Side-chain edits to a minibinder against a Bacteroidota DUF3578 domain

A histidine in one of the target's loops was the most distinctive residue of the binding site, with several binder residues gathered against its ring and backbone. The target was a DUF3578 domain-containing protein from Bacteroidota, and the starting design was a 93-residue minibinder. All structures and outcomes were computed, not measured, with each sequence change judged by how a prediction model rated the interface.

Target sequence: MKEDIKVILPAFFAQTETDSLATSHYPRFYSGLNLKAGFGQGRVARIAWIAFLGKDQKVTNGIFPVFYFFKQEHKLILAYGISEQEKPNKNWNVPPGTKTIMQYFRQFGKVPHTYGLSYVYEVYNTNLDLNYNEIESDLDKLIAYYKKIMQPK

Starting design: QDFKGLPKAGYDLYKRIDSYMKKHPELKDPKIVKKALKKIVKEAGFKILKEFDPEKSGGPGLNVQFIIEKDNKKYDLDYNINSGLAIIDEIKQ

Here is the predicted structure of the unmutated complex.
Amino acid sequence: MKEDIKVILPAFFAQTETDSLATSHYPRFYSGLNLKAGFGQGRVARIAWIAFLGKDQKVTNGIFPVFYFFKQEHKLILAYGISEQEKPNKNWNVPPGTKTIMQYFRQFGKVPHTYGLSYVYEVYNTNLDLNYNEIESDLDKLIAYYKKIMQPK
Amino acid sequence: QDFKGLPKAGYDLYKRIDSYMKKHPELKDPKIVKKALKKIVKEAGFKILKEFDPEKSGGPGLNVQFIIEKDNKKYDLDYNINSGLAIIDEIKQ
Repeated sequence: MKEDIKVILPAFFAQTETDSLATSHYPRFYSGLNLKAGFGQGRVARIAWIAFLGKDQKVTNGIFPVFYFFKQEHKLILAYGISEQEKPNKNWNVPPGTKTIMQYFRQFGKVPHTYGLSYVYEVYNTNLDLNYNEIESDLDKLIAYYKKIMQPK
Repeated sequence: QDFKGLPKAGYDLYKRIDSYMKKHPELKDPKIVKKALKKIVKEAGFKILKEFDPEKSGGPGLNVQFIIEKDNKKYDLDYNINSGLAIIDEIKQ
């Protein structure tokens, strides 16, 4: 599969309609970051994800740009990802007024099952036609910022 | 959680877990939470077919998960420690 979000995201969405947990068909890298996708354990989870990991960052311990697909809510969230299992030793330093995913959903009287600690970069309504050029631009901007904060001192 | 199409046993288990965890918001240690959830699941008459190690999930979430069975129906129980919410889904054969 090409390192192209316009190829990756449609494949990711299509897979959430199946029972497949396989991830080896996604590219290993995107923009020099390790790409990792997750569809759950035992069966496909309600919230699938794609993470873009810098050096020494793990989804279990780190910070990373991430897409969270809240399928039932018809929301794809591009997020400043923060691991829940281990508290990372780096911080995103997000702009003032940036909402957590928890705060975003609370505006609608809802609570996200998982990932509420991460910050929203942008939200896309998946029940509408997606603007993949916009999504790609947003991801590339977040990755550029991420690379800046991940640089050695 | 959406309960559409969930068998009554699954809904009843969800209510027991939700009630218990709302009374114990201090429970944040995945080992303690896993132990508490196992007790609730067994007391509700479910058989535990598989347990997942929260520390080996390979994902970003802090989740306590089980594959469980009652009345020849299988379920995925997924509890997130940070949200305090369970999802229970029937696994269709």

In the starting model, binder D78, N80, S83, L85 and I87 surrounded that histidine, target H113. Binder P60 sat in a hydrophobic pocket formed by target W49, V59, F64, Y68 and Y115, while its backbone hydrogen-bonded to that of target E84. Neighbouring binder loop residues held target Q85, and binder D89 formed salt bridges with target R43 and R46. Each mutant was made from, and compared with, the best design so far, called the incumbent.

The first mutant, P60W with D78L, was predicted to bind much worse. It could not be placed reliably on the target, so its new contacts were unknown. Tryptophan may have been too bulky for the proline's pocket, and leucine removed a charged strand residue that had lain against target H113. Either edit could have been responsible.

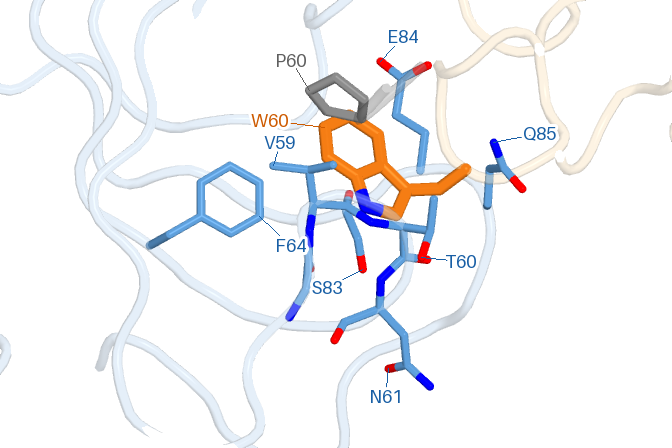
P60W, laid onto the earlier pose near target V59, F64 and E84, with the old side chain gray, the new one orange and target residues blue. The close-ups each come from a single predicted structure, whose polar contacts are dashed; the text counts only contacts that most of the models share.

Predicted affinity fell sharply with N80I and I87F, both in binder strands. Isoleucine at 80 still touched target H113 and T114 but could not make the asparagine's hydrogen bond to target E84. Phenylalanine at 87 kept contact with H113 and lost target R46. Binder G59 and G61 also released target Q85, while K56 and G58 bonded to target Q41, suggesting that the loop had rearranged.

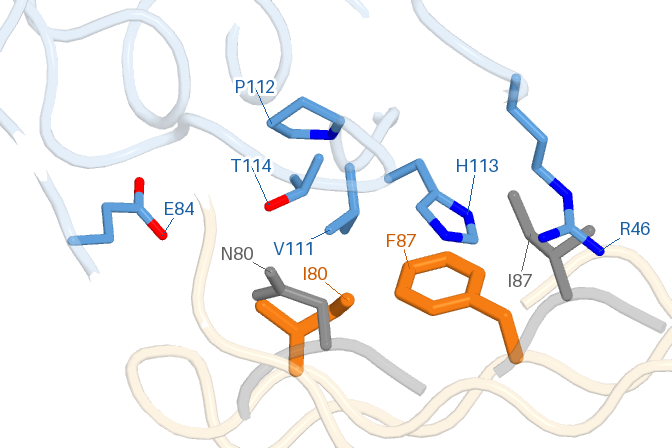
N80I and I87F with target R46, E84, H113 and T114.

N63G together with L85I was predicted to diminish binding greatly. Binder N63 had only grazed target H113 and T114, and glycine made no lasting contact. Isoleucine at 85 preserved the leucine's contacts with target V111 and H113. However, the hydrogen bond from binder N80 to target E84 disappeared, perhaps because a flexible glycine in the strand loosened the surrounding structure.

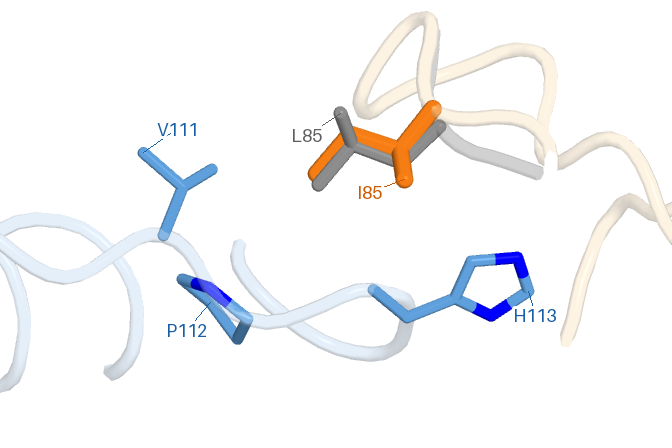
L85I beside target V111, P112 and H113.

The mutant carrying G58W and D78T was predicted to bind far worse, and its position on the target was uncertain. Binder G58 had skimmed target W49, V59 and T60, where a large ring might have crowded the loop. Threonine replaced the aspartate beside target H113, and the two effects could not be separated.

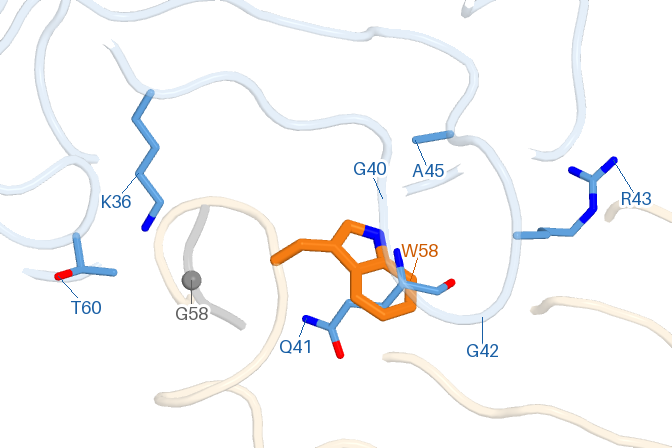
G58W, laid onto the earlier pose near target Q41, G42, R43 and T60.

With P60I and N82H, predicted affinity was essentially unchanged. Isoleucine touched the same pocket residues as proline and kept the backbone bond to target E84, so proline was not indispensable there. Histidine at loop position 82 bonded to the backbone of E84, which the asparagine had also engaged, and reached target L117. The starting design remained the incumbent.

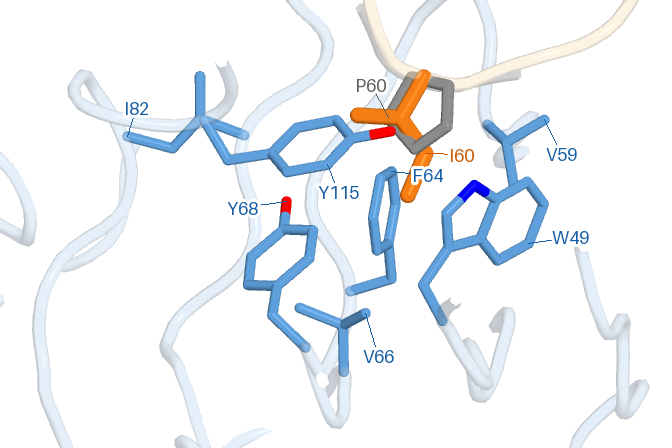
P60I among target W49, V59, F64, Y68 and Y115.

G61R and L62K produced a large fall in predicted affinity, leaving no dependable model of the complex. The backbones of these binder loop residues had bonded to target Q85 and E84, respectively, and the leucine had rested against both. Positive charges might have seemed suited to a nearby glutamate, but the loop possibly needed glycine's flexibility or leucine's nonpolar surface more.

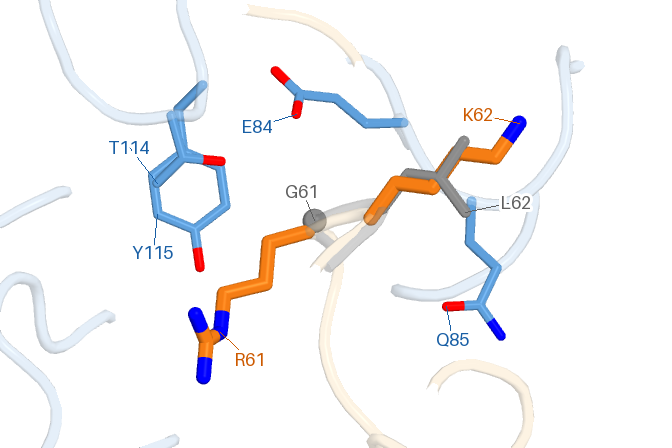
G61R and L62K near target E84, Q85, T114 and Y115.

Combining N63G with Q65R was predicted to weaken binding severely. Binder Q65, in a strand, had only brushed target Q41. Arginine bonded to the backbone of target V44 and lay against R43, but its charge came close to both R43 and R46, probably causing repulsion. Glycine at 63 again made no stable contact, and binder L62 and N80 lost their hydrogen bonds to target E84. The N80 bond thus vanished in both N63G mutants, hinting at a supporting role for N63.

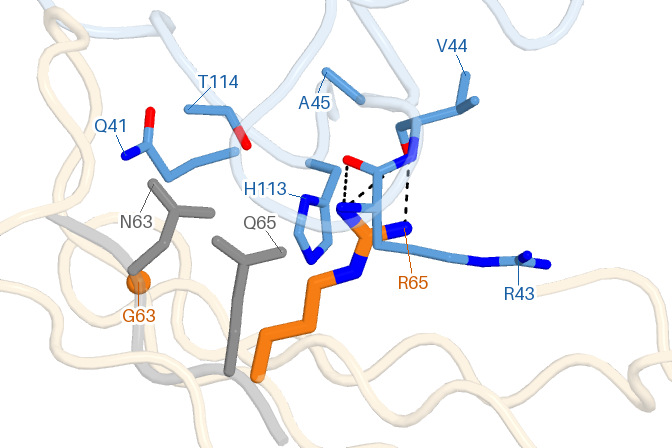
Q65R and N63G with target Q41, R43, V44, R46's neighbour A45, H113 and T114.

P60V with A86N was predicted to bind much worse and gave no trustworthy pose. Valine may have filled the pocket less well than isoleucine had. Alternatively, asparagine may have disturbed the binder strand at 86, where alanine had scarcely reached target H113.

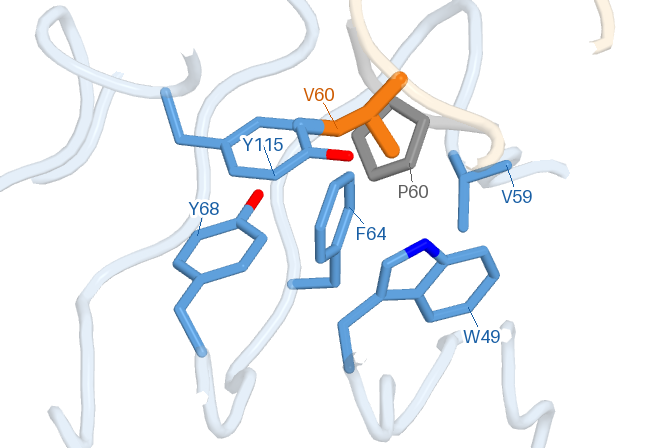
P60V with target W49, V59, F64, Y68 and Y115.

The loop edits L62Y and N82Q were predicted to boost binding. Tyrosine kept the leucine's backbone bond to target E84 and its contacts with E84 and Q85, possibly offering them a broader surface. Glutamine gave up the asparagine's hydrogen bond to E84 but still touched it and extended to target L117. The mutant improved even though binder P54, S57 and G59 lost their bonds to Q85. Neither edit could be credited alone, and both were carried forward in the new incumbent.

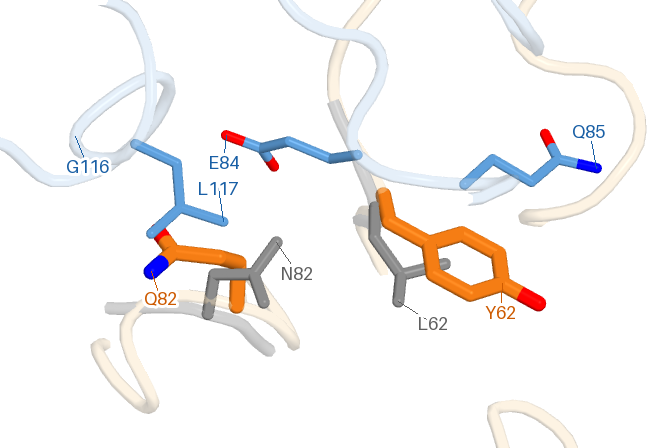
L62Y and N82Q with target E84, Q85 and L117.

Predicted affinity dropped steeply with Q1W and A86L. The binder's terminal glutamine had lightly touched target R46, whereas tryptophan found no steady partner. Leucine at 86 remained as marginal to target H113 as alanine had been. These small contact changes did not explain the loss.

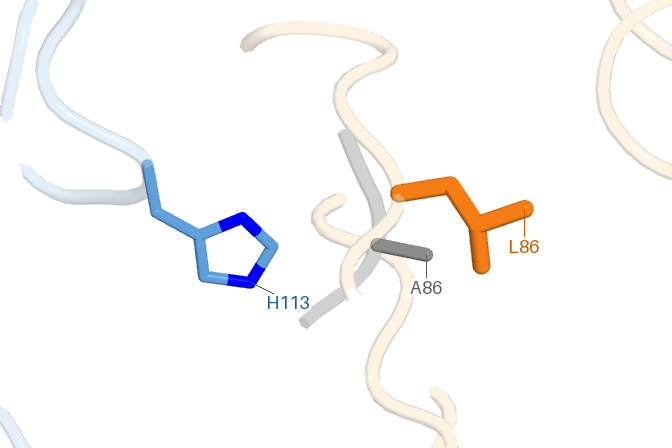
A86L beside target H113.

D76N and I87L left predicted binding about the same. Asparagine at strand position 76 stayed against target R43 without the aspartate's salt bridge, and leucine retained the isoleucine's contacts with target R46 and H113. Binder Q65 gained a hydrogen bond to target Q41, which may have offset the lost charge pair. The incumbent was retained.

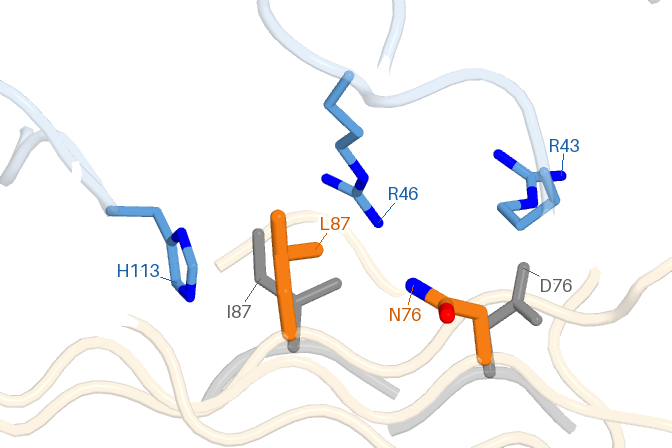
I87L and D76N with target R43, R46 and H113.

When D76N was paired with Y79N, the mutant was predicted to bind better. Position 76 again traded its salt bridge for simple contact with target R43, and binder Q65 again bonded to target Q41. Binder D89 now formed a salt bridge with R43, having lacked it in the incumbent. Less favourably, binder Q82 left target E84, and binder E55 approached the like-charged target E86. Strand position 79 hardly touched target H113 as either tyrosine or asparagine. Because D76N had brought no gain alongside I87L, Y79N may have helped indirectly, although it was never tested alone. This mutant became the incumbent.

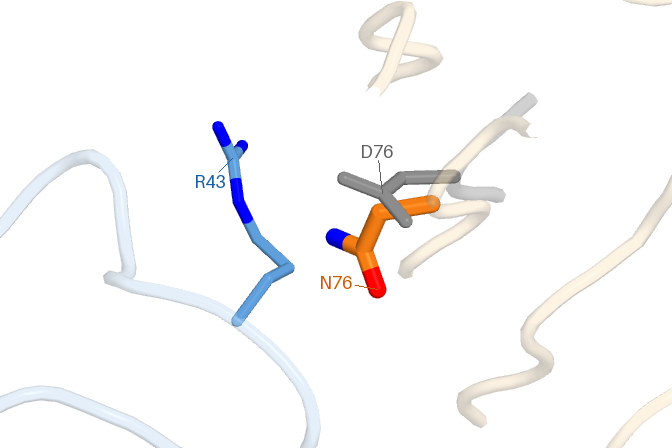
D76N beside target R43.

G59A and D89R were predicted to diminish binding substantially. Alanine lost the glycine's light loop contacts with target W49, V59 and T60. Arginine at 89 lost the salt bridges to target R43 and R46 and found no stable replacement. The binder shifted, and its Q65 and N76 parted from target Q41 and R43. Reversing a charge opposite arginines was a plausible cause, though G59A may have contributed.

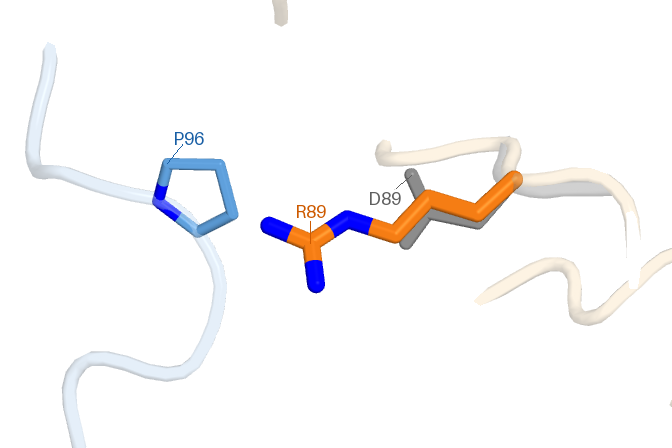
D89R with target P96, showing the old binder laid onto the new pose.

For G59S with P60A, predicted affinity fell a long way, and the model settled on no reliable arrangement. Alanine was probably too small for the target's aromatic pocket, while serine may have restricted a binder loop conformation available to glycine.

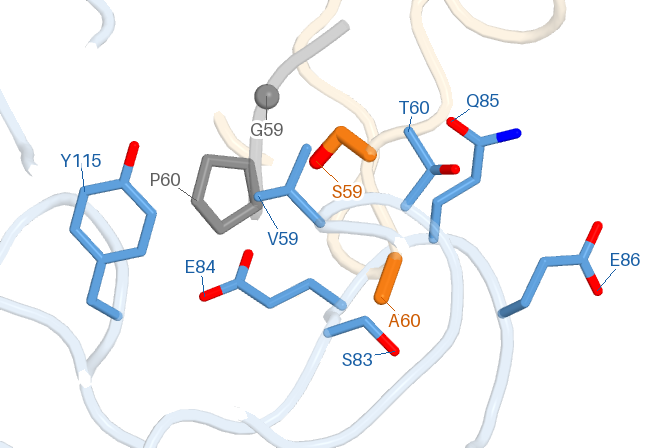
P60A and G59S, laid onto the earlier pose near target V59, T60, E84, Q85 and Y115.

The E55N and P60L mutant was predicted to bind far worse, and its placement was also unresolved. Asparagine removed the charge near target E86 but may have broken the hydrogen bond from binder E55 to target Q85. Leucine, despite matching isoleucine in size, branches differently and may have fitted the pocket poorly.

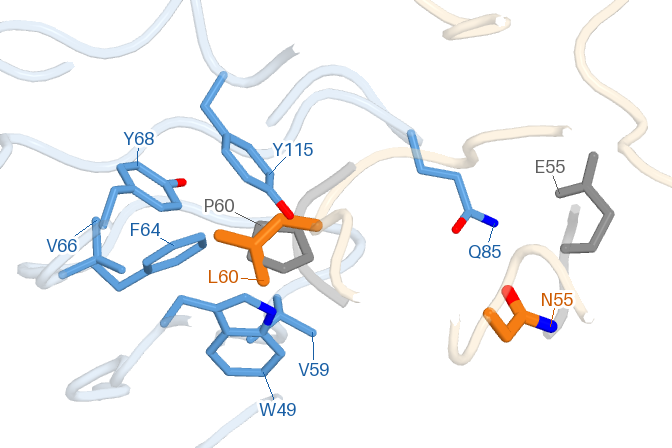
P60L and E55N with target W49, F64, Y68, Q85 and Y115.

The best design overall carried L62Y, D76N, Y79N and N82Q. It had a confidently modelled interface and was predicted to bind better than the starting design.

Final design: QDFKGLPKAGYDLYKRIDSYMKKHPELKDPKIVKKALKKIVKEAGFKILKEFDPEKSGGPGYNVQFIIEKDNKKYNLDNNIQSGLAIIDEIKQ

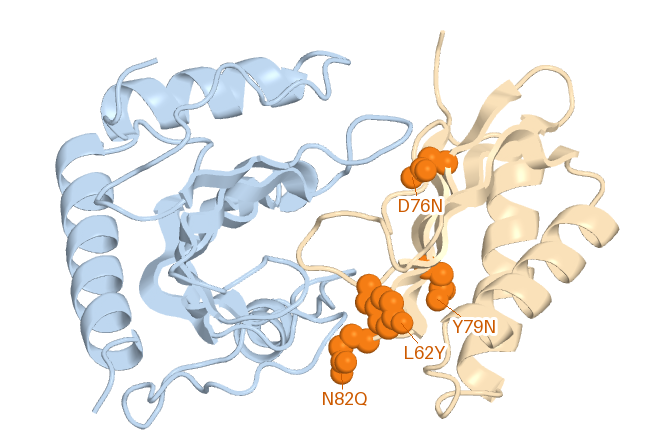
The final complex, with the target pale blue, the binder pale orange and side chains that differ from the start shown as orange spheres.

The predictions favoured a closely fitting hydrophobic residue at binder position 60, within the pocket of target W49, V59, F64, Y68 and Y115. Proline served, as did isoleucine alongside N82H, whereas mutants containing tryptophan, valine, alanine or leucine there fared poorly. Around target E84, Q85 and L117, they favoured tyrosine at 62, glutamine at 82 and a hydrogen-bonding asparagine at 80. Target H113 was best served by retaining binder D78, S83 and L85, with isoleucine or leucine at 87. Opposite target R43 and R46, the preferred arrangement was an acidic residue at 89 and neutral amides at 65 and 76, accompanied by asparagine at 79.

The predictions disfavoured mutants that placed positive charge near those arginines, replaced binder glycines 58, 59 or 61, introduced glycine at 63, or enlarged A86. Because every edit was tested with a partner, these preferences remained inferences from pairs.